# Fitting a minibinder to a bacterial DUF6984 protein

The target, a bacterial DUF6984 domain-containing protein: MTLNYKIRPRMLRTEEDLLIRVLLSSQQNKLDFLRQLDIALVSDMQDGGMGSIRFVCDENRHLGRAIVEADYVDSDDVLVSIVVNVDQNERLFEVDMWKVNFLPLRRYPSPEAVTIKKPV

The starting design, a 69-residue helical minibinder: MSEIEYLLANENTPEALKKLFKILLERAKDEEDREILEEAQEFIIENPGKRQEVYEWVKKIAEKVLASQ

Predicted starting complex, target first:
Amino acid sequence: MTLNYKIRPRMLRTEEDLLIRVLLSSQQNKLDFLRQLDIALVSDMQDGGMGSIRFVCDENRHLGRAIVEADYVDSDDVLVSIVVNVDQNERLFEVDMWKVNFLPLRRYPSPEAVTIKKPV
Amino acid sequence: MSEIEYLLANENTPEALKKLFKILLERAKDEEDREILEEAQEFIIENPGKRQEVYEWVKKIAEKVLASQ
């Protein structure tokens, strides 16, 4: 029997919920995304503690597209790039955080600390 | 199977890509390859929605590094 070390699904933490709602605030489909957040289960990505999460779904899904891009400077003065991606059906897929020095996130971003970038 | 080979066998996921970048930046001895990796990371940081494009570049570099070992 292979040990399954997959992270168990969990609800969004308060700080995650607050951040993601602000990130989605400019989307025309905001109401639908907020409904998805209200019932969301997530898991932590095994990316070295950078704070990335995956929205858990029983269906086979794959990356669709980015809908929000943002920047954050962590408490150690290191840049963190943030993206909210949807799957092929336009449903919330992941929030990916990339800290440029590959170290763990020191402080989860507050909504006022992020700078939302224009869509490309 | 090496760690790089294992990561290349996985799907294009953020965790696999980040691990590949970290390993390749540590192991690349060719200055040109290191510069390309650094430029690729700058690109994904500025364009986080273009992960699929960067993944294909990183795969090519990873294969080159494997072949040179």

## The site

The binder lies across several strands of the target and their neighbouring loops. Its helix 2 reaches the target's M45, D47, R54, D96 and F102, while helices 2 and 3 both meet the target's W98. The following loop and the start of helix 4 face the target's E69, V83 and E94.

Every structure and binding effect here is a computed estimate, and only experiments could confirm it. Each variant carries one or two swaps in the binder and is compared with the running best, which at first is the starting design.

## The binder's loops and helix 2

The first swap is P48M. The binder's P48, in the loop after helix 3, rests against the target's E69 and V83. The variant is predicted to bind worse. Methionine keeps V83 and reaches the target's S81, D96 and W98, but gives up the packing against E69. A plausible reason is that proline's ring holds the loop in shape, a benefit that a longer, flexible side chain does not replace.

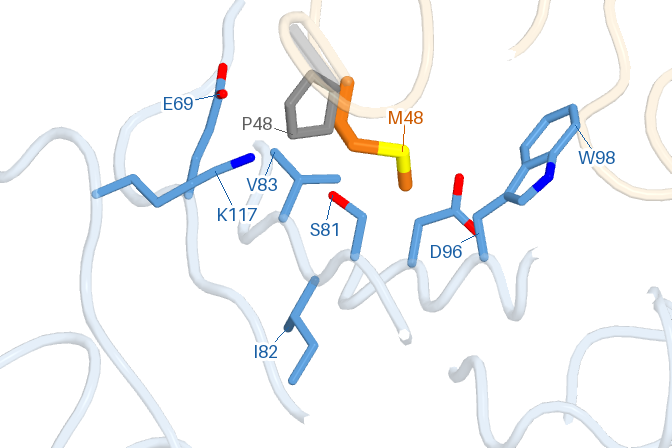
P48M near the target's E69, V83 and W98, with the old side chain in gray, the new one in orange and target residues in blue. Throughout, dashed lines are the polar contacts of just the one model drawn; the description keeps to bonds found in a majority of the models.

Next, T13V is paired with E46D. The binder's T13 is a loop residue with no steady target contact, and its E46 makes a backbone hydrogen bond to the target's K117. Predicted affinity is far lower, and the binder no longer settles into a reliable pose. Valine lacks threonine's ability to cap a helix, and aspartate suits helices less well than glutamate, so either swap might disturb the binder's own shape.

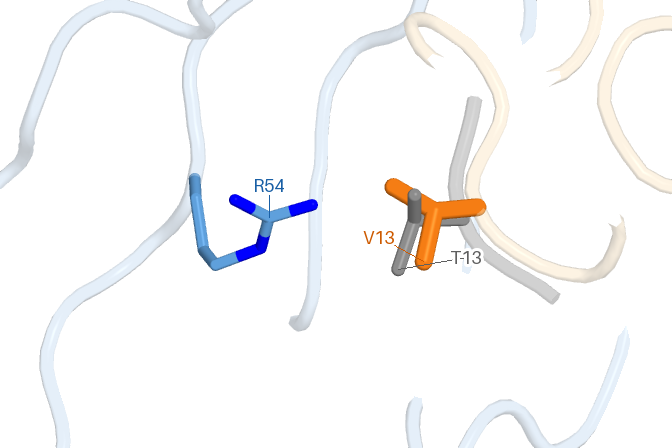
T13V near the target's R54, with the variant overlaid on the earlier design's pose.

Another variant combines K22W and G49R. The binder's K22 lies against the target's F102, and the backbone of its G49 hydrogen-bonds to the target's E69. This pair badly underperforms in silico, leaving the binder's placement uncertain. Both swaps add bulk, and glycine allows turns that other residues resist. Crowding or loop strain could be responsible, but the two swaps cannot be judged separately.

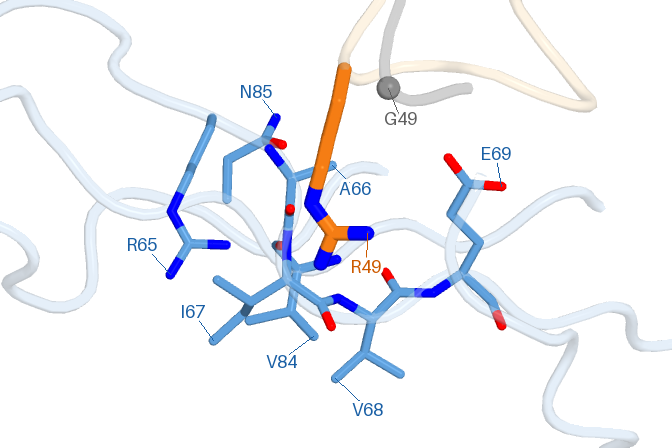
G49R beside the target's A66, V68 and E69, with the variant overlaid on the earlier design's pose.

P14A changes the start of helix 2, where the binder's proline packs against the target's M45 and D96. The modelled interaction gets much weaker. Alanine only grazes the target's M45, E94 and D96. The proline ring probably does two jobs, filling this spot and steadying the first turn of the helix.

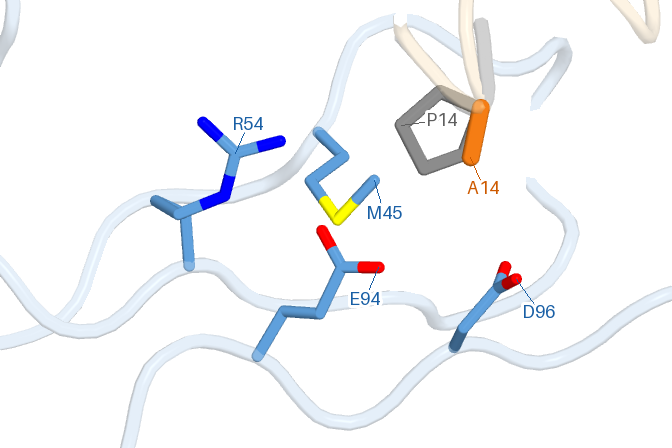
P14A among the target's M45, R54, E94 and D96.

## Helix 3 and the surface around W98

I44M and E46A arrive together in helix 3. The binder's I44 touches the target's W98, while its E46 has the backbone bond to the target's K117. The variant outperforms the starting design in silico and becomes the running best, so both swaps carry forward.

M44 still lies on W98, and A46 has no steady contact. The binder's E15, P48 and R51 pick up the target's Q46, A66 and L63, respectively, while its I45 loses contact with the target's V100 and its backbone bonds to S81 and K117. Flexible methionine may fit the tryptophan ring more comfortably, or alanine may stabilize the helix. Neither swap can be credited alone.

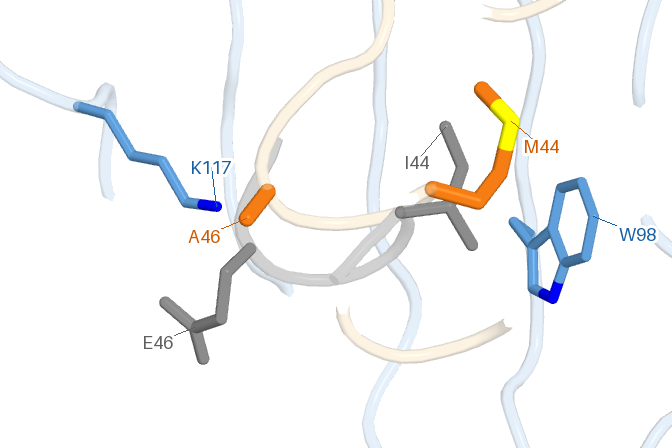
I44M and E46A with the target's W98 and K117.

Q41H replaces a binder glutamine that hydrogen-bonds to the target's W98 and packs against both W98 and F102. Predicted affinity is higher, and this becomes the running best, with H41 joining M44 and A46. Histidine keeps those contacts and adds the target's V100. The binder's I45 regains V100 and its bond to S81, and A46 now makes a backbone bond to K117, although the contacts with the target's A66 and L63 disappear. Histidine likely suits this spot because it offers both a hydrogen-bonding group and a flat ring for a greasy surface.

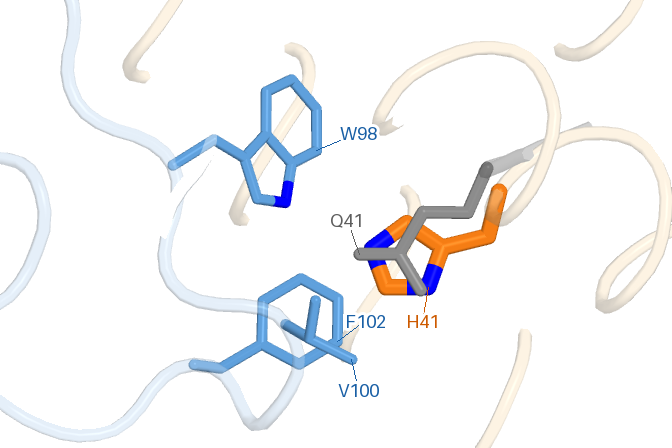
Q41H beside the target's W98, V100 and F102.

P48M is now combined with W57K. The binder's P48 sits on the target's E69 and V83, and its W57, in helix 4, has no steady target contact. Predicted affinity is about the same, and neither swap is kept. M48 again reaches the target's S81, V83, D96 and W98, this time with a backbone hydrogen bond to E69, while K57 stays clear of the target. A level result for a pair can mean two neutral swaps or two that cancel.

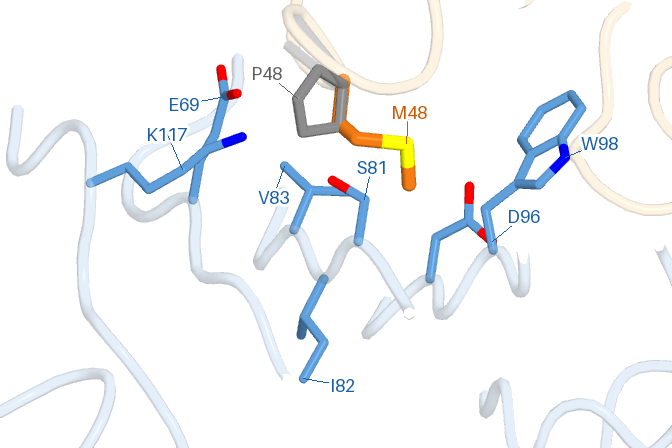
P48M with the target's E69, S81, V83, D96 and W98.

M44Y puts an aromatic ring where the binder's methionine meets the target's W98. By the score, it is inferior to the running best. Tyrosine keeps W98 and even adds a hydrogen bond to the target's D96, so the contacts alone do not explain the result. The rigid ring may fit less well, or its hydroxyl may compete with the binder's K18 for D96.

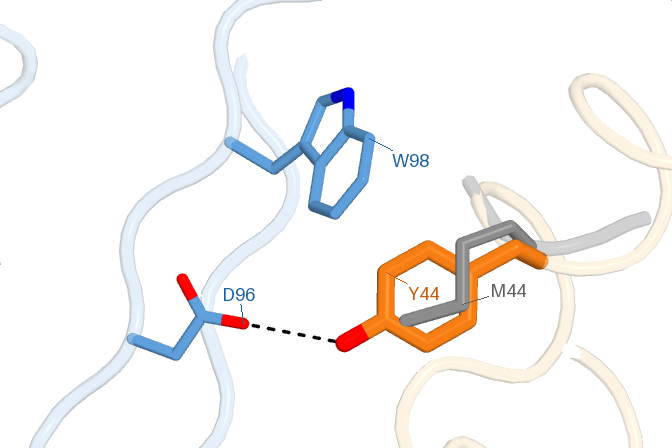
M44Y next to the target's D96 and W98.

## Side chains along the three helices

L25N and R51M alter opposite sides of the interface. The binder's L25 packs against the target's F102, and its R51 forms a salt bridge with the target's E94. The variant is predicted to bind far worse and has no dependable pose. Asparagine is a poor partner for a phenyl ring, and methionine cannot pair with an acid, so either change could account for the loss.

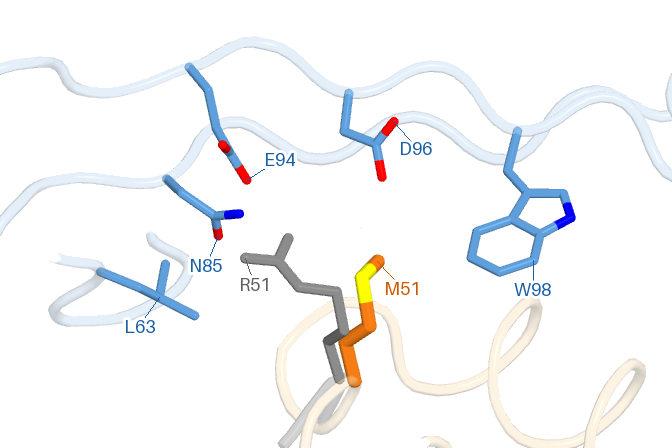
R51M near the target's L63, E94 and D96, with the variant overlaid on the earlier design's pose.

E15R and K19N both fall in helix 2. The binder's E15 touches the target's M45 and D47 and forms a salt bridge with R54, whereas its K19 makes no lasting contact. The modelled interaction gets much weaker, with no clear binding arrangement. An arginine facing R54 would turn attraction into repulsion, though asparagine could also weaken the helix.

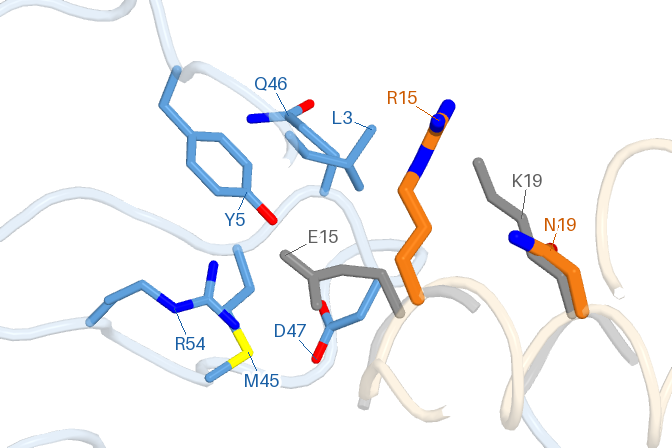
E15R and K19N near the target's M45, D47 and R54, with the variant overlaid on the earlier design's pose.

R34L changes a binder residue in helix 3 that has no steady contact with the target. Predicted affinity hardly moves, and the running best stands. Leucine makes no contact either, so its added hydrophobicity presumably has nothing on the target to act on.

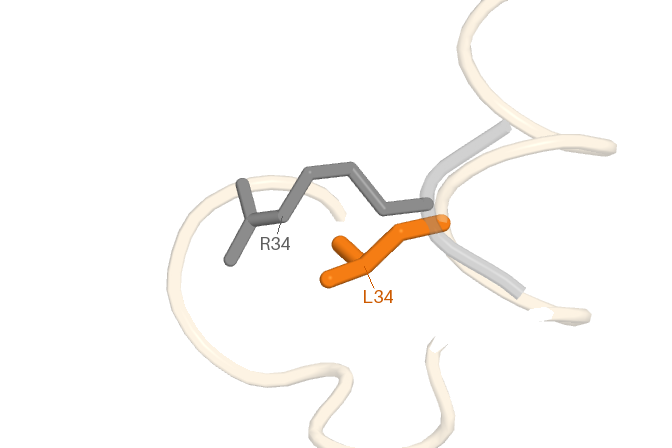
R34L, with no target residue close enough to be drawn.

E11V comes with K18R. The binder's E11 is a loop residue without a steady partner. Its K18 packs against the target's D47, M50 and W98, forms salt bridges with D47 and D96, and hydrogen-bonds to S52 and the backbone of M97. The variant is far inferior by the score and cannot be placed with confidence. Arginine keeps the charge, but its broad, flat tip may not fit a pocket that surrounds lysine's compact amine. A contribution from E11V remains possible.

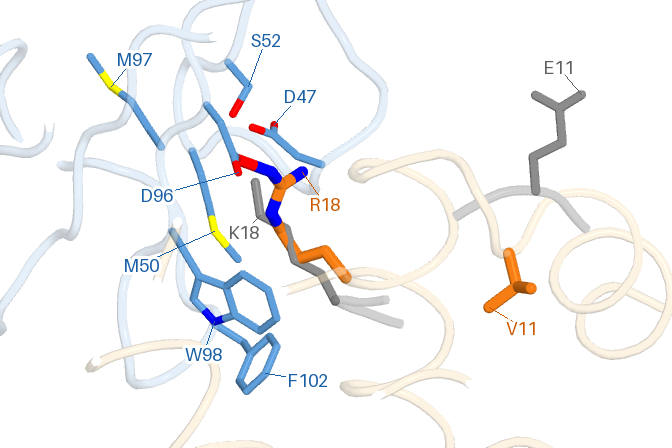
K18R and E11V, with the target's D47, S52, D96, M97 and W98.

## The start of helix 2 and the turn into helix 4

P14A and P48L replace both interface prolines. In the running best, the binder's P14 touches the target's M45, E94 and D96, and its P48 touches E69 and V83. Predicted affinity is far lower, and no trustworthy pose emerges. P14A was costly alone in the starting design and may be enough to explain this, leaving leucine's share unknown.

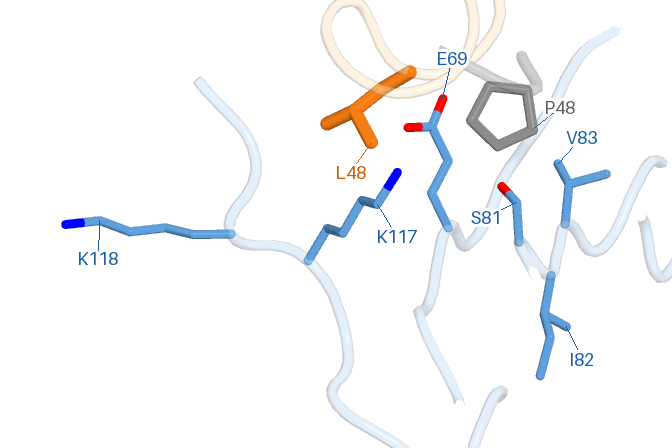
P48L near the target's E69, S81 and V83, with the variant overlaid on the earlier design's pose.

P48M returns on its own, now alongside H41, M44 and A46, again replacing the proline that rests on the target's E69 and V83. It underperforms in silico. Methionine reaches the target's S81, V83, D96 and W98, but the binder's I45 loses its hold on S81 and its P14 loses the target's E94. The longer side chain seems to displace existing contacts. The level result with W57K hints that the second swap offset this cost, perhaps by letting the loop bond to E69.

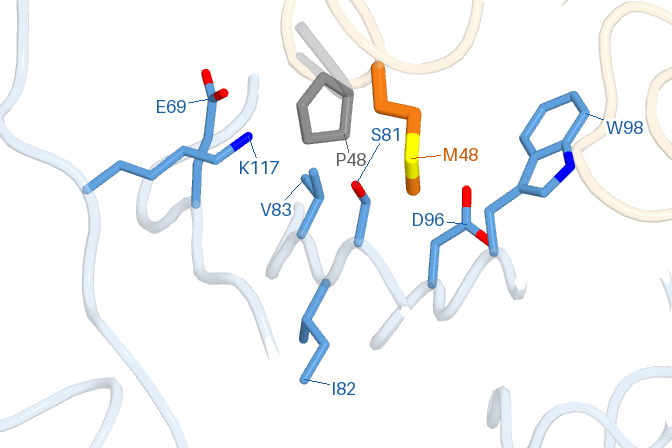
P48M among the target's E69, S81, V83 and W98.

E15F is paired with G49K. The binder's E15 holds the salt bridge to the target's R54 and touches M45 and D47, while its G49 bonds to the target's E69 through the backbone. The variant is predicted to bind much worse. The pose shifts: F15 lands on the target's L63, N85 and D96, the binder's P14 moves to E69, S81 and V83, and K49 finds no steady partner. Losing anchors at both ends probably frees the binder to settle differently.

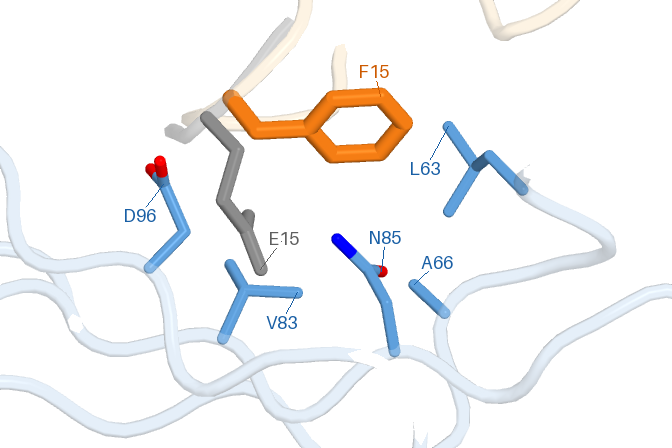
E15F near the target's L63, N85 and D96, with the old binder overlaid on the new pose.

A62G removes a methyl group from the binder's helix 4, at a position without steady target contact. The modelled interaction is essentially unchanged, and the swap is not kept. Glycine also stays out of the interface, and any loosening of the helix appears too small or too distant to matter.

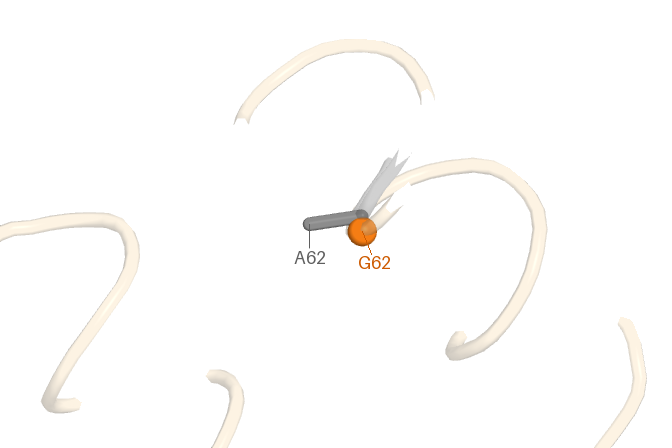
A62G, with no target residue near enough to be drawn.

E15L and G49A again replace the binder residues that pair with the target's R54 and E69. Predicted affinity is lower, so the running best stays. L15 keeps the target's M45 and D47 and adds L3, but cannot form the salt bridge, and A49 only brushes E69. The binder's P14 also loses the target's M45, and the backbone bonds to S81 and K117 disappear. These smaller replacements may be easier to accommodate than phenylalanine and lysine, yet still leave the polar contacts unreplaced.

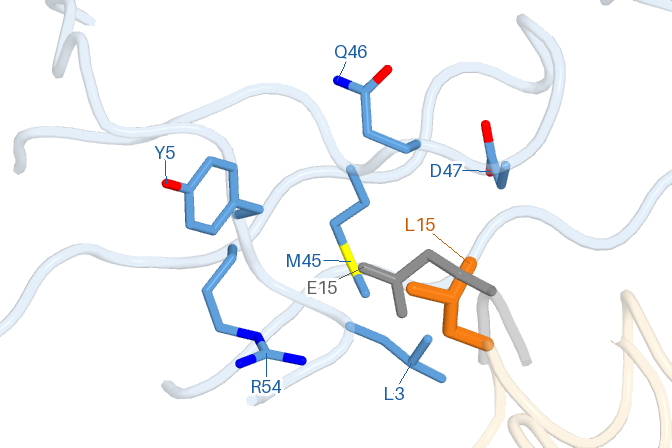
E15L beside the target's L3, M45, D47 and R54.

## What this target wants

The best design overall carries Q41H, I44M and E46A: MSEIEYLLANENTPEALKKLFKILLERAKDEEDREILEEAHEFMIANPGKRQEVYEWVKKIAEKVLASQ

It is predicted to bind far better than the starting design, and its interface is modelled with confidence.

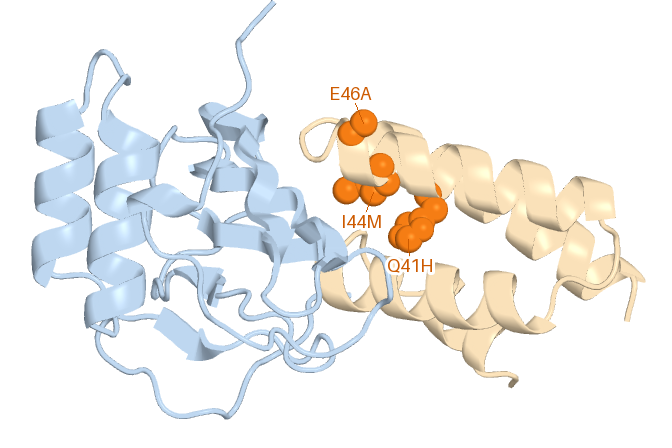
The final complex, with the target in pale blue, the binder in pale orange and side chains that differ from the start as orange spheres.

The predictions favor a close-fitting, mostly nonpolar surface around the target's W98, V100 and F102, supplied by the binder's L17, F21, L25, M44 and I45. At binder position 41 they favor histidine, which can both pack and hydrogen-bond. At 44 they prefer flexible methionine to tyrosine, and methionine's gain over isoleucine comes in company with alanine at 46.

Around this core, they favor matched charges: the binder's K18 between the target's D47 and D96, its E15 against R54, and its R51 against E94. They also favor proline at binder positions 14 and 48 and glycine at 49. The evidence for the prolines includes single swaps, while that for the charges and the glycine comes only from pairs.

The changes to avoid, by these predictions, are shrinking P14, putting a long side chain at 48 or 49, and removing or reversing a paired charge. The swaps tried at binder positions 34 and 62, away from the interface, make little difference, and extra contacts help only when the existing fit survives them.